# Designing a helical binder for an S4 domain-containing protein

The surface this binder covers has two kinds of chemistry: a helix near the target's C-terminus exposes aromatic and aliphatic side chains, and lysines and arginines lie around it. The target is an RNA-binding S4 domain-containing protein, and the binder is an 83-residue minibinder.

Target: MRVDLFLKKLGILKRKETKEASIFLENKKIKPSHRLKGGELLKILTGESEIELEVIEIPPGNVKKKEREKYVRIIKRKRITSKENRDEFLKWVFGD

Starting binder: SEREMYIRFVDRFVRRFKQTEREFGRIMKILKEAGVSEDELEEAEEDFEDFMEDQMENLVDYLKEEAGEYLEELLRYVRRRLQ

Every structure and binding outcome here is computed, and none comes from a measurement.

At the start, the binder's first helix rests against target F89, L90, W92, V93 and F94. Its second helix shares part of that patch and offers acidic side chains to target K14, R15, R79 and R86. Each round makes replacements in the best design so far.

## Round 1: D50E + Y62D

With D50E + Y62D, would you expect a stronger or weaker binder?

Result: Much weaker, by prediction.

In the second helix, binder D50 lies against target K14, and binder Y62 covers target R86, F89 and L90. The variant has no reliable pose from which to read new contacts. Putting a small charged group beside hydrophobic residues is a plausible cost, though D50E may contribute.

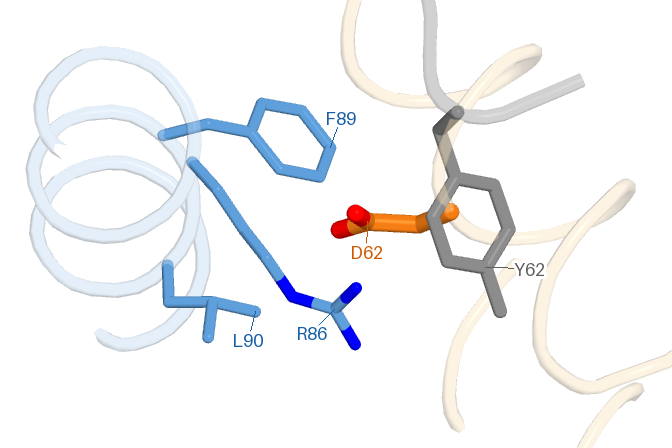
Binder Y62D by target R86, F89 and L90, with the old side chain gray, the new one orange and the target's residues blue. Dashes in these pictures mark polar contacts in a single prediction; the discussion ignores those that don't recur across predictions.

## Round 2: R12F + Y62W

Where does R12F + Y62W land relative to the best design so far?

Result: On par in the prediction.

In the first helix, binder R12 touches target V93 and F94 and hydrogen-bonds to the F94 backbone; phenylalanine keeps only the F94 packing. Binder W62 keeps target F89 but leaves R86 and L90. The large rings may compensate for the lost contacts. Neither replacement is kept.

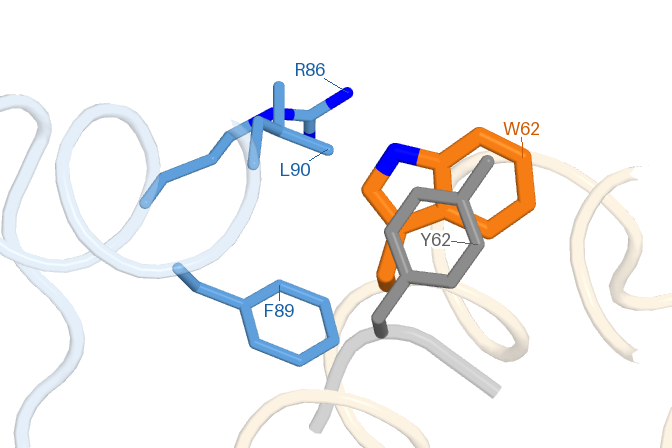
Binder Y62W with target R86, F89 and L90.

## Round 3: E57D + E66F

What does E57D + E66F do to predicted affinity?

Result: Leaves it about unchanged.

Shortening binder E57 preserves its salt bridge to target R79 but drops the one to K14. Binder F66 still lies against target R86, without the glutamate's charge pairing. Both lost bridges appear dispensable, and the starting design stays.

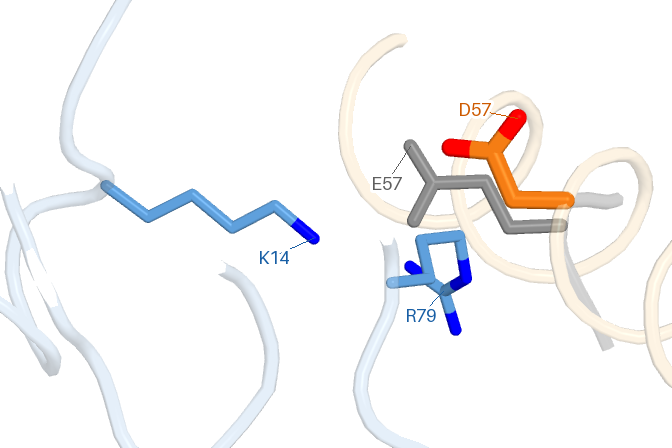
Binder E57D with target K14 and R79.

## Round 4: E53K + E65N

Would E53K + E65N make a stronger or weaker binder?

Result: Neither; predicted binding is comparable.

Binder position 53 has no steady target contact before or after. Binder N65 gives up the glutamate's salt bridge to target R86, and binder D54's bridge to target K16 also goes. Exposed charge pairs compete with water, which may explain the tolerance. The pair is set aside.

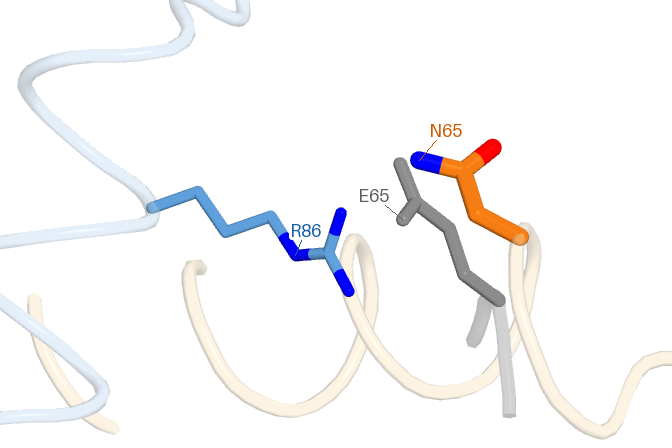
Binder E65N with target R86.

## Round 5: E49D + E57L

Where does E49D + E57L stand against the best design so far?

Result: Level with it, as modelled.

Binder E49 has no steady partner, and aspartate only grazes target K65. Binder L57 cannot bridge to target K14 or R79, but still rests on R79, whose long side chain offers some nonpolar surface. The starting design remains.

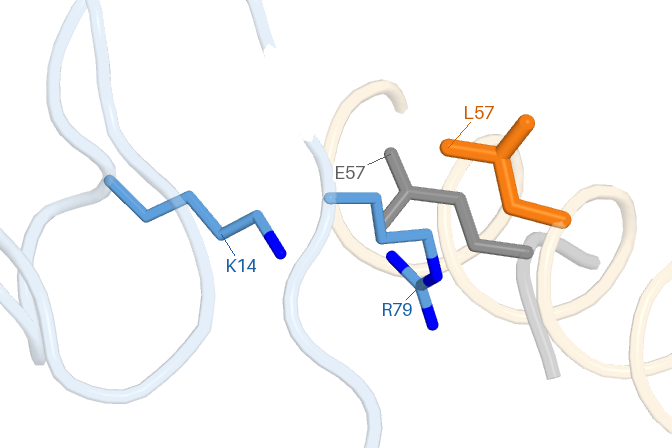
Binder E57L with target K14 and R79.

## Round 6: E42I + E46N

How does E42I + E46N affect predicted affinity?

Result: Raises it.

These second-helix glutamates hardly engage the target. Now binder I42 packs against target K64, while binder N46 touches K65 and hydrogen-bonds to the backbone of target V63 and K65. Asparagine's amide can both donate and accept, which suits exposed backbone.

Binder D39 also reaches target N62, and binder D50 leaves target K14 to pair with K65 and R68. Some polar contacts elsewhere fade, but anchoring this loop plausibly outweighs them. Both replacements carry forward.

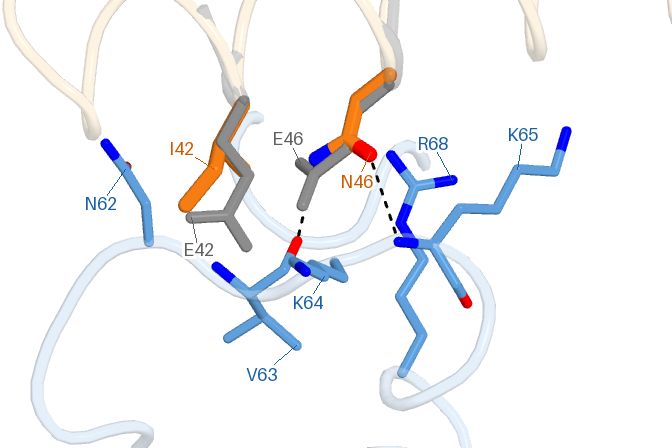
Binder E46N and E42I by target N62, V63, K64, K65 and R68, with the old binder laid onto the new pose.

## Round 7: R12V + E57L

Would you call R12V + E57L a stronger or weaker binder?

Result: Stronger, by prediction.

Binder V12 retains the arginine's packing on target V93 and F94, and neighboring binder F13 gains V93. Binder L57 trades a salt bridge with target R79 for packing. A compact nonpolar residue may fit the hydrophobic patch better, but the credit cannot be divided: E57L's earlier neutral showing involved another partner and background. Both are kept.

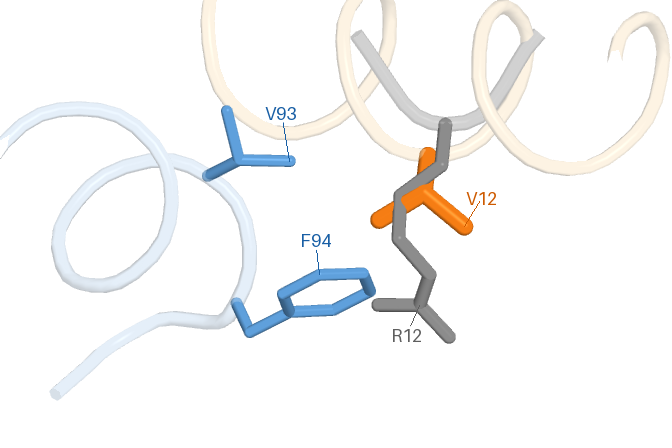
Binder R12V with target V93 and F94.

## Round 8: D50E + Y62L

Where does D50E + Y62L land relative to the best design so far?

Result: Far below it in the prediction.

Binder E50 keeps the bridge to target R68 and touches G11, but loses K65. Binder L62 retains target R86 and F89 without reaching L90. Binder N46 also stops packing on target K65. Either the longer acid or the missing ring could be responsible, and neither is kept.

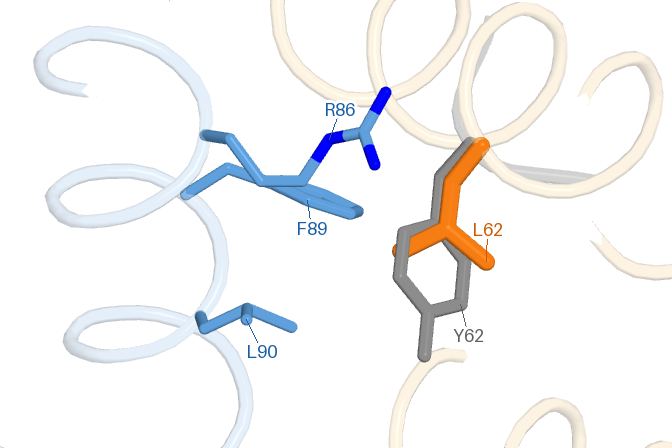
Binder Y62L with target R86, F89 and L90.

## Round 9: F51L + L57D

What does F51L + L57D do to predicted affinity?

Result: Lowers it.

Binder F51 packs against target W92, a contact leucine fails to hold, and binder T20 loses its hydrogen bond to that tryptophan. Position 57 still touches target R79. Since aspartate is tolerated there in round 3, loosening the pocket around W92 seems the likelier cause. The pair is dropped.

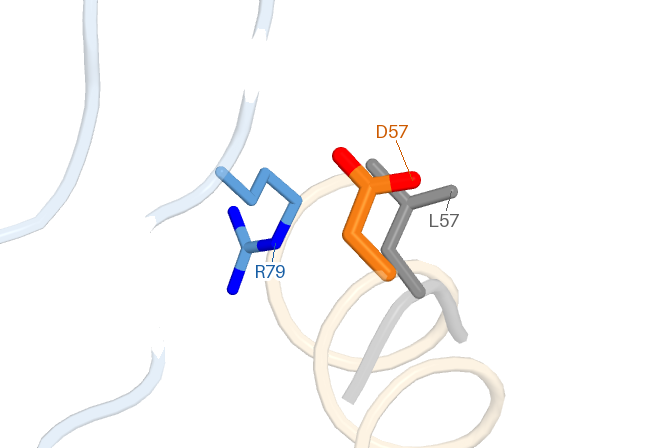
Binder L57D with target R79.

## Round 10: A44V + E49L

With A44V + E49L, would you expect stronger or weaker binding?

Result: Stronger, as modelled.

Binder E49 only brushes target K65, whereas leucine packs against it, probably using the lysine's hydrocarbon stretch. Binder position 44 has no steady target contact either way, so any contribution from valine would be indirect. Both carry forward.

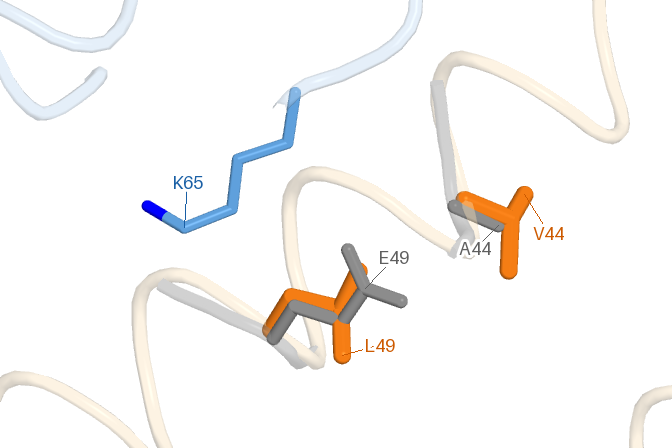
Binder E49L and A44V with target K65.

## Round 11: F17M + I42Y

Where does F17M + I42Y stand against the best design so far?

Result: Far below it, by prediction.

Binder M17 still touches target W92, but with a flexible chain in place of a ring. Binder I42 contacts target N62 and K64; tyrosine keeps only K64. The bridge from binder D47 to target R15 also disappears. Poorer shape matching at either site could explain the drop, and the design stays as it is.

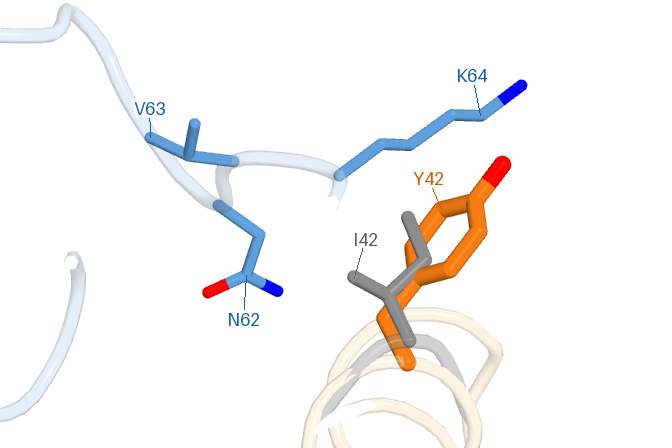
Binder I42Y with target N62, V63 and K64.

## Round 12: N46E + Q55R

How does N46E + Q55R affect predicted affinity?

Result: Lowers it sharply.

Binder E46 loses the asparagine's grip on the target's V63–K65 stretch, and binder D39 and I42 lose contacts with target N62. Binder R55 stays against target W92 and adds a bridge to E88, although binder T20's bond to W92 goes. The new charge pair apparently cannot offset these losses, and neither replacement is kept.

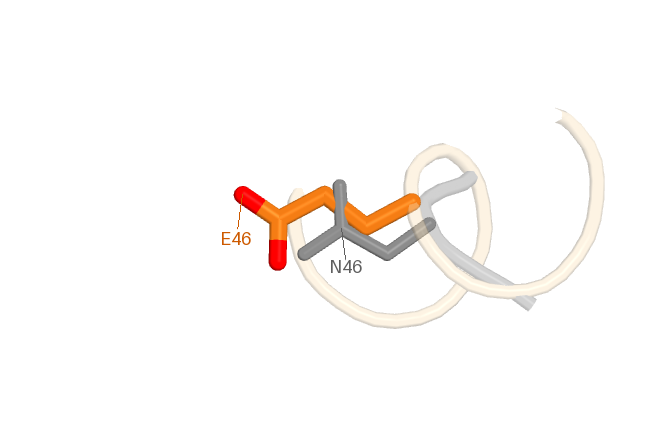
Binder N46E, with the old binder laid onto the new pose.

## Round 13: E53F + N58E

Would E53F + N58E make a stronger or weaker binder?

Result: Much weaker in the prediction.

By now binder E53 pairs with target K65. Binder N58 hydrogen-bonds to target R79 and N85 while lying against F89. No trustworthy pose emerges for the variant, so the cause is uncertain; a charge beside F89 may be costly, as may losing the K65 bridge. Both are discarded.

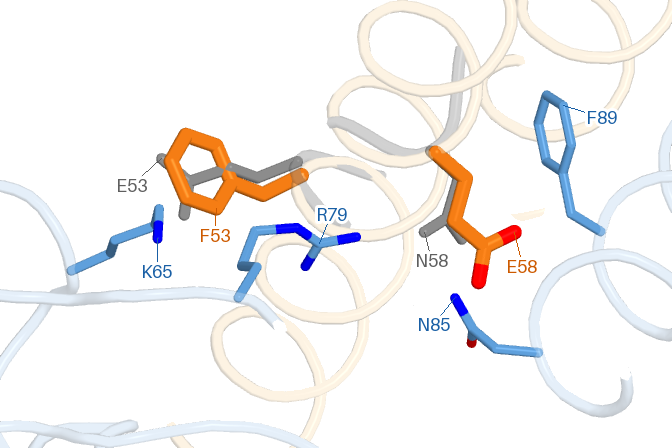
Binder E53F and N58E by target K65, R79, N85 and F89, with the variant laid onto the earlier design's pose.

## Round 14: N46E + N58D

Where does N46E + N58D land relative to the best design so far?

Result: Far below it, as modelled.

Binder D58 keeps target F89 and forms a salt bridge with R79, but loses N85. Binder E46 again has no steady contact, and binder D39 and I42 lose contacts with the loop. The repetition points toward position 46, where a carboxylate cannot donate hydrogen bonds as an amide does. The pair is dropped.

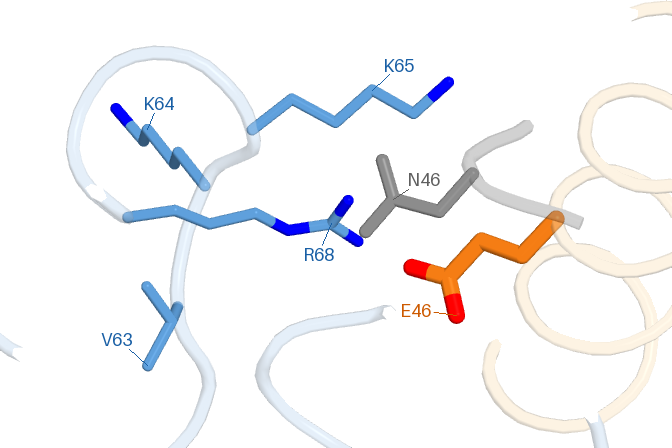
Binder N46E with target V63, K64, K65 and R68.

## Round 15: D39A + Y62E

What does D39A + Y62E do to predicted affinity?

Result: Lowers it greatly.

Alanine removes the side chain that binder D39 sets against target N62, while glutamate removes the ring covering target R86, F89 and L90. The variant cannot be placed reliably. Disturbing both ends of the interface may be too much, and neither replacement is kept.

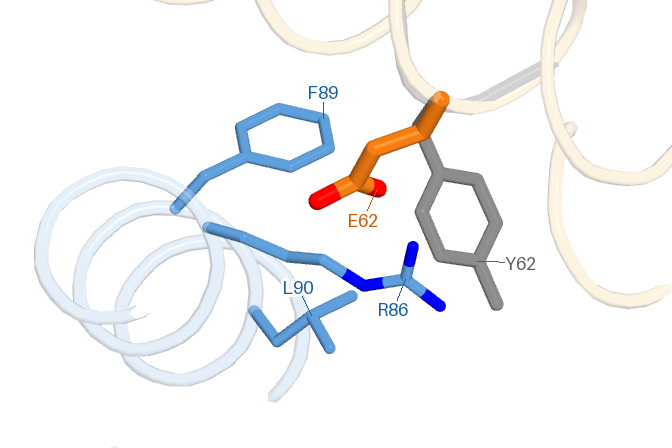
Binder Y62E by target R86, F89 and L90, with the variant laid onto the earlier design's pose.

## Round 16: N46Q + L59W

Would you call N46Q + L59W a stronger or weaker binder?

Result: Much weaker, by prediction.

Glutamine extends the amide that binder N46 presents to the target loop, and tryptophan adds bulk where binder L59 meets target F89. Overreach or crowding is plausible, but without a dependable pose the contacts cannot settle it. Both are set aside.

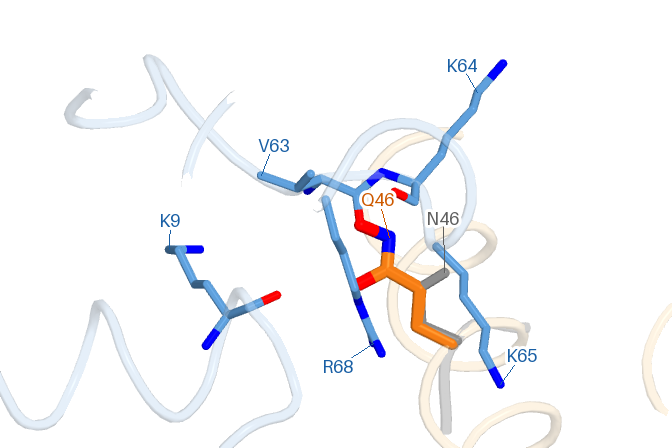
Binder N46Q with target K9, V63, K64, K65 and R68.

## What this target wants

The best design overall comes from round 10. It carries R12V + E42I + A44V + E46N + E49L + E57L and is predicted to bind far better than the start, with a confidently modelled interface.

Final binder: SEREMYIRFVDVFVRRFKQTEREFGRIMKILKEAGVSEDELIEVENDFLDFMEDQMLNLVDYLKEEAGEYLEELLRYVRRRLQ

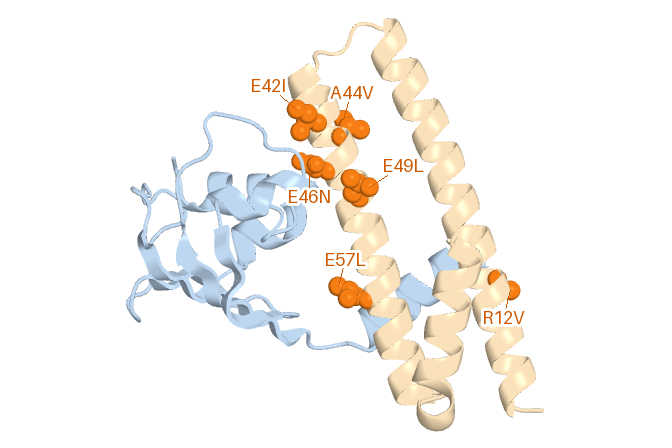
The whole final complex, with the target pale blue, the binder pale orange and side chains that differ from the start as orange spheres.

The predictions favor a close nonpolar cover over the target's C-terminal helix. Binder F9, V12 and F13 meet target V93 and its neighbors. Binder F13, R16, F17, T20, F51 and Q55 surround target W92, while binder N58, L59 and an aromatic ring at 62 meet target F89.

They also favor a second anchor at the target's N62–K65 stretch: a short amide at binder 46 for the backbone, aliphatic side chains at 42 and 49 for the lysines, and aspartates at 39 and 50 for target N62, K65 and R68. The salt bridges from binder 57, 65 and 66 look more negotiable.

The predictions disfavor variants that lose the rings at binder 17, 51 or 62, lengthen 46 or 50, put an acid at 46 or 58, or add bulk at 42 or 59. Because every replacement comes paired with another, these single-position lessons remain inferences.